# A nanobody against dihydroneopterin aldolase

A glutamate on one of the target's helices sits at the heart of this site, where neighbouring residues of the nanobody's CDR2 loop meet it with hydrogen bonds. The target is 7,8-dihydroneopterin aldolase from an Acidobacteriota bacterium. Every structure and every effect on binding described here comes from computation, not experiment.

Target sequence: MTGEISVRGIRFHAFHGLTKLERKIGVRHRVDVDLVAPIGRAAESDRVEDTIDYRQVHDLVVKIGRENSFHLIETLAVRIARELLSTFSCERVRVAVQKETPVVDGIVDSVGVSVTLDRETT

Starting nanobody: EVQLVESGGGLVQTGDSLRLSCAASGSISSDYSMAWFRQAPGKQRELVARVSFTGFTIYADFAKVRFTISRDTAKQTVYLQMSSLRPEDTAVYYCAVQELLGEYWGQGTQVTVSS

Predicted starting complex, target first:
């Protein structure tokens, strides 16, 4: 049995962007993660060892987000997705990254990117 | 082809420490994690610890206090420092690498903890 594990609204202050201002002062980021993984064993055993621990997913995302300073949020999104696939037993991951206070000449609520990776991508 | 070679296993007494190491040969993508698993006779193989590409660590509950995982990315090597060993830690310990396209496993190294 396959299910989707979601960790939504992961927020942190980080230093990603093309502008020196963004990389020096930082911007609030939001990350949403959806993982497609086997859940049947955990549903029978009721043990966290038999599933993906969403607390560890959250902590890994925050670590990547805070310890790097990329020019593009596309780079951040792909890096998170690749590390989730290489760290957890999931078949597919979707990572959405948003800047909640984007540095643009205008009024927008956010700017963002979403990436989906499957474990078997040839 | 990636090959994993574990070392550092052996026979020790309760309360002793032991350090396992595992070196991966061959080319691995830059986005891989390394892990230790163990399997005692008659039991299912279970995760002991994992370290991600960026150094994020995951431990099984039984390992959190007594074991430490670390990696040397330049040598493609993972270590497991085990302390306060108990007879229930007796198992074959396997090294694993997980990357985007697949997994690689070592042949295992025996750890035996006597009373």
């Amino acid at each position: 049995m396959t299910g989707e594990i979601s960790v939504r609204g992961i927020r942190f202050h980080a230093f990603h962007g093309l502008t020196k201002l963004e990389r020096k002062i930082g911007v609030r980021h939001r990350v949403d993660v959806d993982l497609v993984a086997p859940i049947g064993r955990a549903a029978e055993s009721d043990r966290v060892e038999d599933t993906i621990d969403y607390r560890q997913v959250h902590d890994l995302v925050v670590k990547i987000g805070r310890e790097n300073s990329f020019h593009l949020i596309e780079t951040l999104a792909v890096r998170i997705a690749r590390e989730l696939l290489s760290t957890f037993s999931c078949e597919r991951v979707r990572v959405a990254v948003q800047k909640e206070t984007p540095v643009v000449d205008g009024i927008v609520d956010s700017v963002g990117v979403s990436v989906t990776l499957d474990r078997e991508t040839t | 082809e990636v090959q994993l070679v574990e070392s550092g296993g052996g026979l020790v007494q309760t309360g002793d420490s032991l350090r396992l190491s595992c070196a991966a040969s061959g080319s691995i993508s830059s986005d891989y994690s390394m892990a230790w698993f163990r399997q005692a006779p008659g039991k299912q193989r279970e995760l002991v610890a994992r370290v991600s590409f960026t150094g994020f660590t995951i431990y099984a509950d039984f390992a959190k206090v007594r074991f430490t995982i670390s990696r040397d990315t330049a040598k493609q090597t993972v270590y497991l420092q085990m302390s306060s060993l108990r007879p229930e830690d007796t198992a074959v310990y396997y090294c694993a690498v997980q990357e985007l396209l697949g997994e690689y496993w070592g042949q295992g190294t025996q750890v035996t903890v006597s009373s």

Numbering is sequential along each chain, not an antibody scheme, and the glutamate is target E83. Mutations are always in the binder. Each candidate is built from, and compared with, the best design so far, called the template.

## CDR3 and the surrounding contacts

The first candidate is L100->T + L101->F. In CDR3, L100 rests against target R82 and L85, while L101 only grazes target R119. The predicted verdict is strongly destabilizing for binding. No reliable pose emerges. Threonine may cover too little of the leucine's nonpolar footprint, but the phenylalanine could also be responsible.

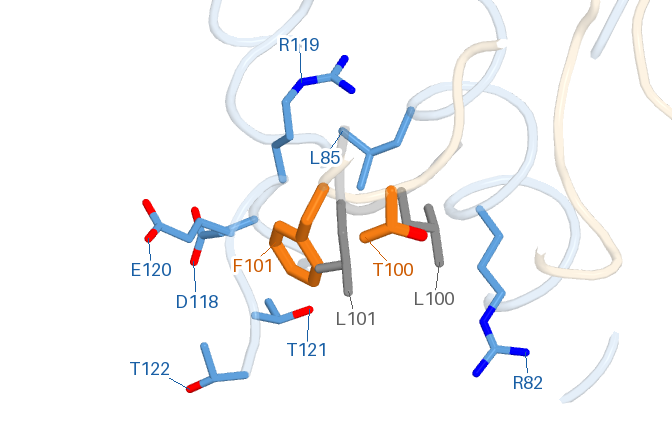
L100->T + L101->F laid onto the template's pose near target R82, L85 and R119, with old side chains gray, new ones orange and target residues blue. These views use one predicted model apiece and draw its polar contacts as dashes; the description keeps to bonds found in a majority of the models.

Next comes F56->I + L100->F. F56, in CDR2, lies against target Q56, D59, L60 and K63, and L100 against R82 and L85. So mutated, the binder is predicted to bind much less strongly. Its placement becomes uncertain. Both positions remain hydrophobic, which suggests that shape matters at one or both.

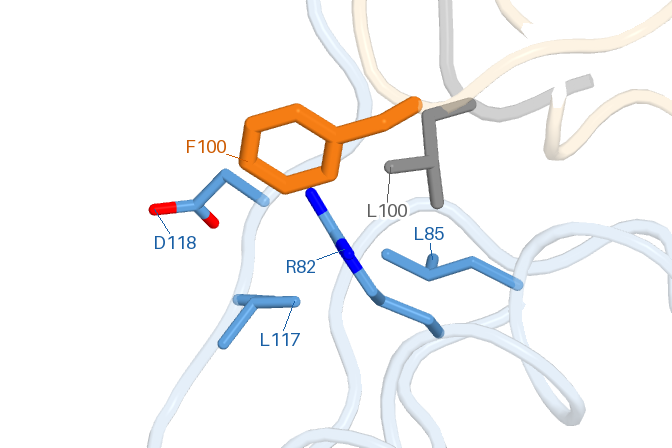
L100->F beside target R82, L85, L117 and D118.

L101->V shortens the leucine that brushes target R119. The computed call is that binding is down. The model cannot place this candidate with confidence, and so faint an original contact does little to explain why.

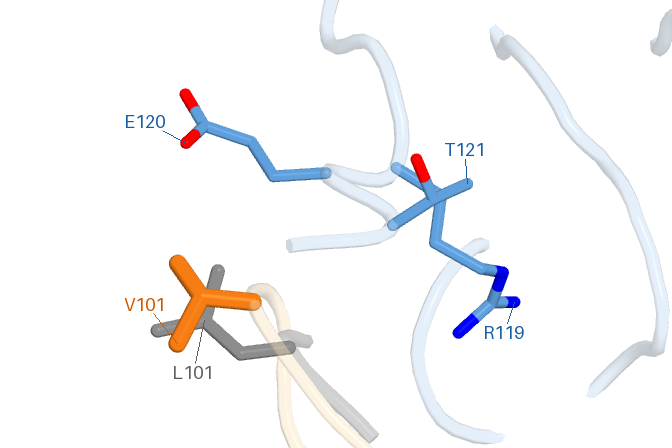
L101->V near target R119, E120 and T121.

D31->I replaces a CDR1 aspartate that forms a salt bridge with target R82 and a backbone hydrogen bond to S86. One would expect this candidate to bind far more weakly than the template. It has no dependable pose. Isoleucine cannot pair with arginine's positive charge, so losing the salt bridge is the likely cost.

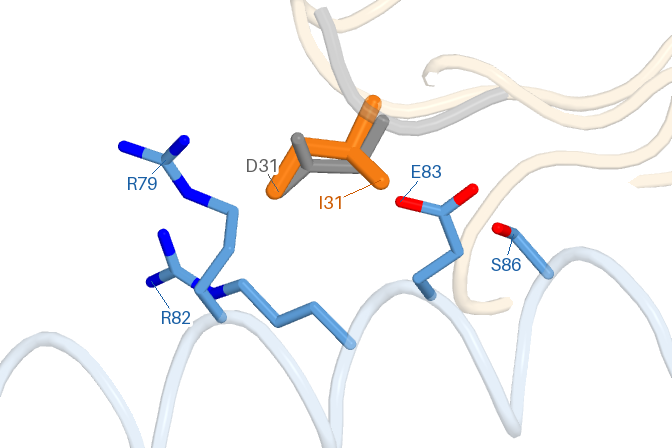
D31->I overlaid on the template's pose, with target R79, R82, E83 and S86.

## CDR2 along the helices

F56->W enlarges the ring lying on target Q56, D59, L60 and K63. The modelled verdict is heavily destabilizing. No trustworthy pose is found. Aromatic character alone seems insufficient, perhaps because the larger indole does not fit where the phenyl ring does.

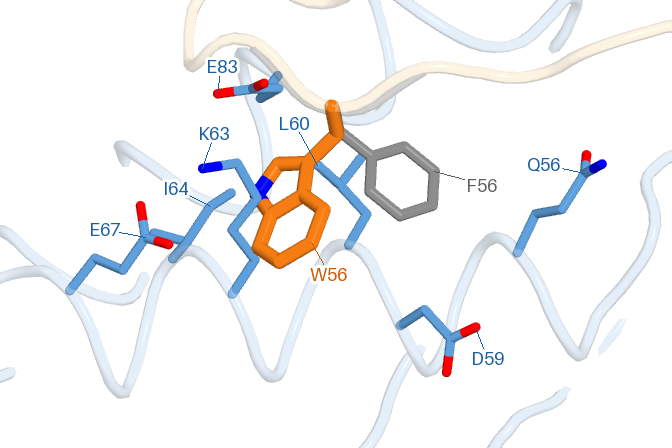
F56->W overlaid on the template's pose, with target Q56, D59, L60 and K63.

I58->V + L101->T trims the CDR2 isoleucine that meets target Q56 and F88, and puts a polar residue in place of the leucine skimming R119. With these mutations, the binder should bind much less strongly, according to the model. The pose is unresolved. Valine may leave a gap beside F88, although shortening position 101 has already been unfavorable on its own.

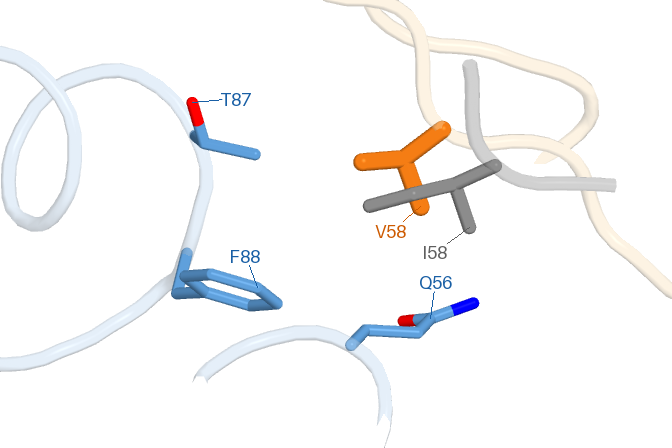
I58->V beside target Q56, T87 and F88.

F56->P exchanges the ring on target Q56, D59, L60 and K63 for proline. Here the call is that predicted binding falls sharply. The complex has no convincing arrangement. Proline offers little reach toward the helix and may also distort CDR2.

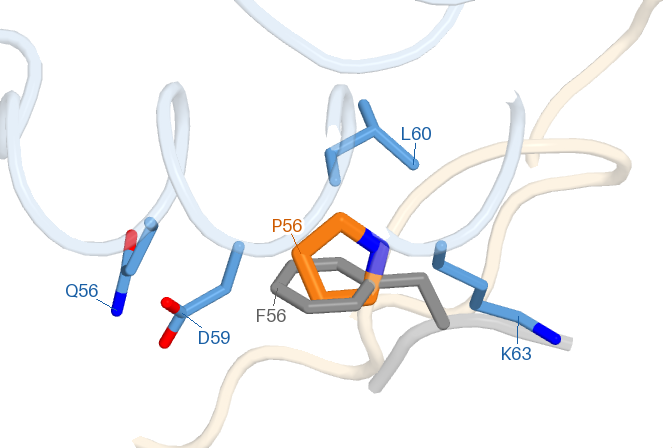
F56->P overlaid on the template's pose near target Q56, D59, L60 and K63.

F56->S puts a small hydroxyl side chain at that same contact with the Q56 to K63 stretch. One would expect far weaker binding than the template's. Again the pose is uncertain. With larger and smaller replacements both faring poorly, this patch appears to suit phenylalanine's particular size and flat shape.

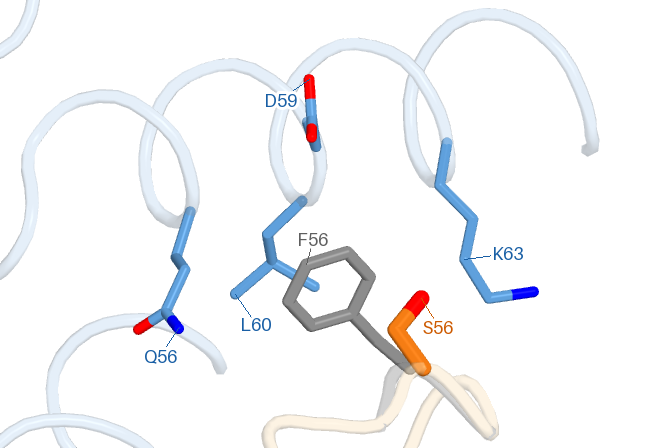
F56->S overlaid on the template's pose near target Q56, D59, L60 and K63.

T54->S removes a methyl group in CDR2. The threonine makes backbone hydrogen bonds to target K63 and E83, and its side chain both hydrogen-bonds to E83 and presses against it. The predicted verdict is stabilizing, and this candidate becomes the template. Serine keeps the hydrogen bonds to E83 but loses the K63 bond, and neither it nor binder S52 now packs against E83. Binder D31 gains a salt bridge with target R79. Plausibly the hydroxyl is the useful part, and shedding the methyl lets the binder settle differently.

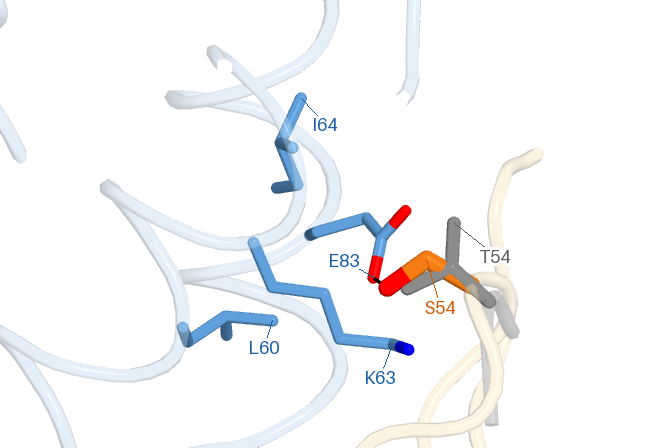
T54->S among target L60, K63, I64 and E83.

## The CDR3 edge and the flanks of CDR2

L101->V is now tested with S54 in place, where the leucine leans on target E120. With this mutation, the binder is expected to bind less strongly. Valine still reaches E120, but binder D31 loses its R79 salt bridge and binder Q98 its hydrogen bond to the target L85 backbone. The cost may therefore come from a shift across the interface.

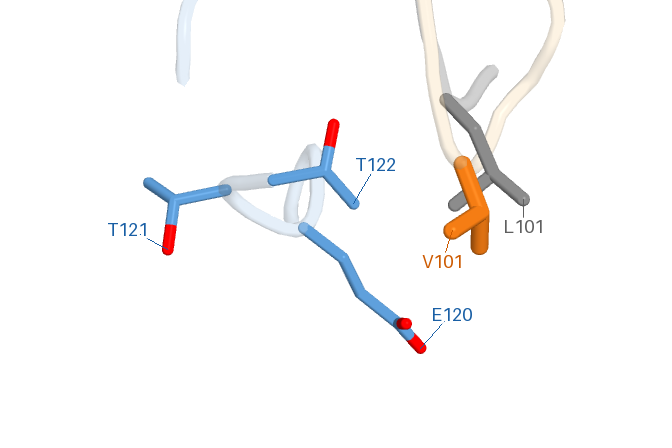
L101->V beside target E120, T121 and T122.

F53->S + L100->K alters both CDR2 and CDR3. F53 rests on target E83, while L100 covers R82 and L85 and makes a backbone hydrogen bond to R119. The computed call is that binding is down steeply. No credible pose results. Lysine would bring positive charge near R82, and serine would remove nonpolar cover from E83. Either could contribute.

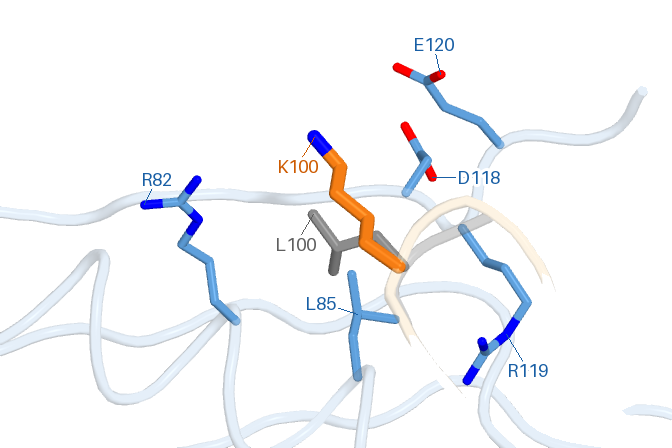
L100->K near target R82, L85 and R119.

R50->N + L101->Y replaces a CDR2 arginine lying against target T87 and the leucine on E120. One would expect this candidate to bind much more weakly. N50 hydrogen-bonds to the target S86 backbone, Y101 stays against E120, and binder S33 gains contact with S86. However, binder L100 comes away from R82. The new contacts apparently do not make up for the packing lost at T87 and R82, though neither mutation can be singled out.

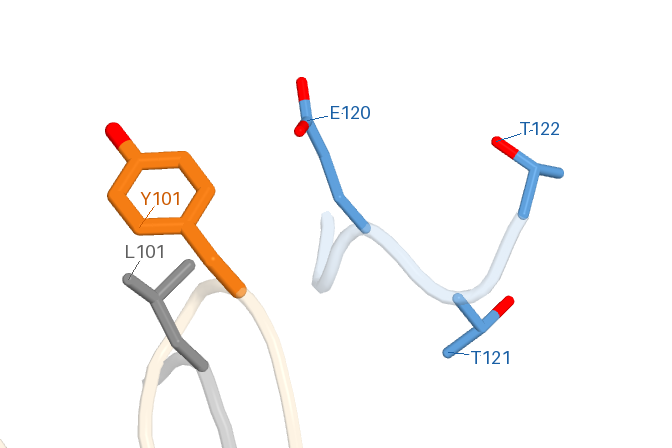
L101->Y beside target E120, T121 and T122.

F53->V swaps the ring on target E83 for a compact, branched side chain. The modelled verdict is stabilizing, so V53 joins S54 in the template. Valine still sits against E83, binder S52 packs there again, and S54 recovers the backbone hydrogen bond to target K63. Meanwhile, binder D31 loses its R79 salt bridge, and both D31 and Q98 lose hydrogen bonds to target S86. Less bulk may let CDR2 seat more closely, outweighing those losses.

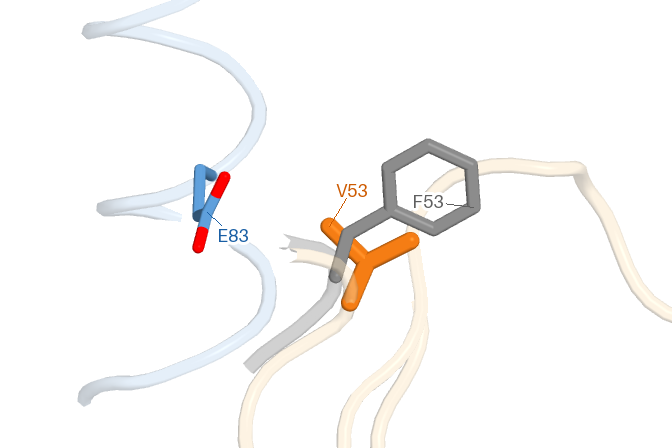
F53->V against target E83.

S54->T + E99->P restores the threonine and introduces proline into CDR3. S54 hydrogen-bonds to target K63 and E83, and E99 makes a backbone hydrogen bond to target R119. With this pair, the binder is predicted to bind far less strongly. A reliable pose is lacking. Threonine was already the poorer option at 54, and proline may further disturb the backbone facing R119, but their shares are unknown.

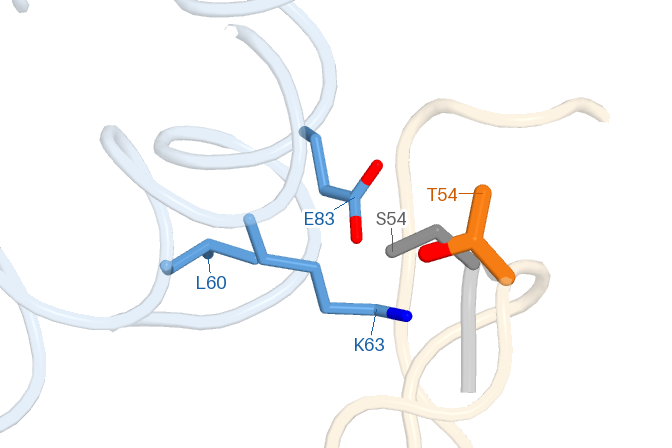
S54->T overlaid on the template's pose, with target L60, K63 and E83.

R50->T + L101->Q changes the arginine on target T87 and the leucine that now lightly touches R119 and T122. The call is that predicted binding drops. T50 makes no lasting contact, and Q101 only skirts target R119 and E120. Binder Q98 regains its hydrogen bond to the target S86 backbone, while L100 loses its backbone bond to R119. Threonine is probably too short to reach T87, though glutamine's effect is not isolated.

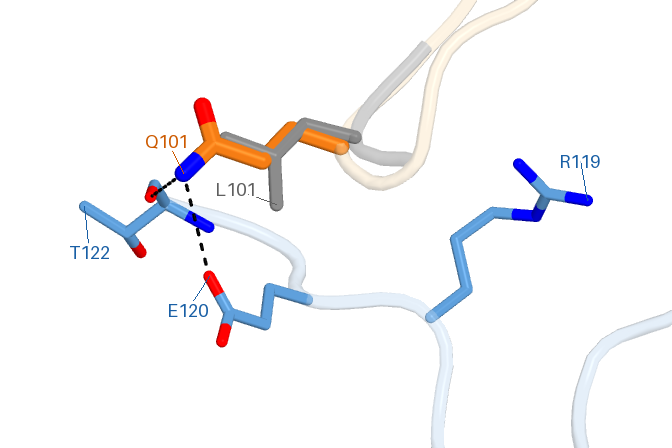
L101->Q near target R119, E120 and T122.

E99->D + L101->V shortens the glutamate whose backbone bonds to target R119 and the leucine grazing R119 and T122. One would expect tighter binding than the template's, and both mutations are kept. D99 preserves the R119 bond, and V101 lightly touches target R119, E120 and T122. Binder S54 adds a side-chain hydrogen bond to K63, while L100 loses its backbone bond to R119. These contacts offer no clear explanation. Valine alone was unfavorable in earlier templates, so the gain could reflect D99, the pairing, or the presence of V53.

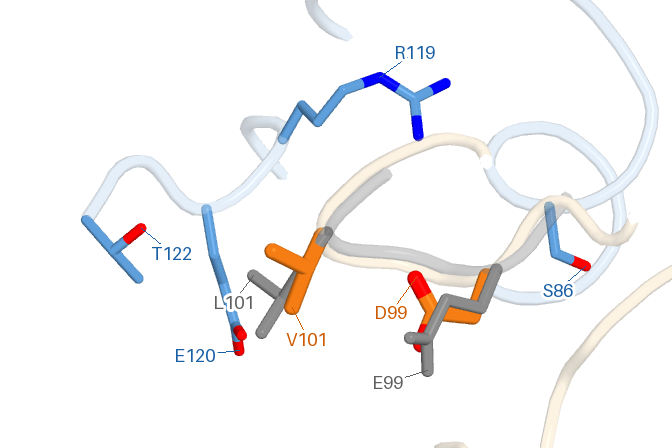
E99->D + L101->V near target S86, R119, E120 and T122.

## The whole interface

The best design carries F53->V + T54->S + E99->D + L101->V. It has a confidently modelled interface and is predicted to bind far better than the starting nanobody.

Final nanobody: EVQLVESGGGLVQTGDSLRLSCAASGSISSDYSMAWFRQAPGKQRELVARVSVSGFTIYADFAKVRFTISRDTAKQTVYLQMSSLRPEDTAVYYCAVQDLVGEYWGQGTQVTVSS

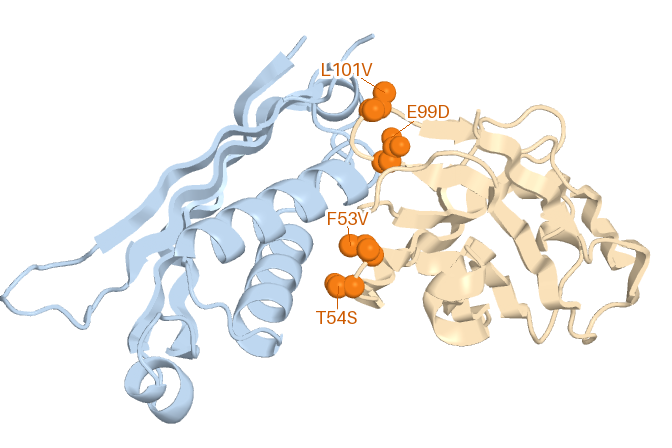
The final complex, with the target pale blue, the binder pale orange and the mutated side chains as orange spheres.

The predictions favor compact residues around target E83: binder S52 and S54 for hydrogen bonds, and V53 for nonpolar contact. They favor phenylalanine at 56, against target Q56, D59, L60 and K63, and an acid at 31, opposite target R82. Binder L100 on target R82 and L85, I58 on Q56 and F88, and R50 on T87 also look worth keeping, although each was changed only alongside another mutation.

Binder S33 and Q98 hydrogen-bond to the target backbone between L85 and F88, and framework Q44 to target R41, but none was varied. Nor was binder D61, which lies near the like-charged target E49. At the CDR3 edge, D99 and L100 make backbone hydrogen bonds with target R119 and E120, and V101 is supported only together with D99 in the final template.

On these predictions, avoid tryptophan, proline or serine at 56, removing the charge at 31, and shortening 101 on its own. Treat proline at 99 and lysine at 100 with suspicion. The favored mutations each make a side chain smaller while keeping its chemical character.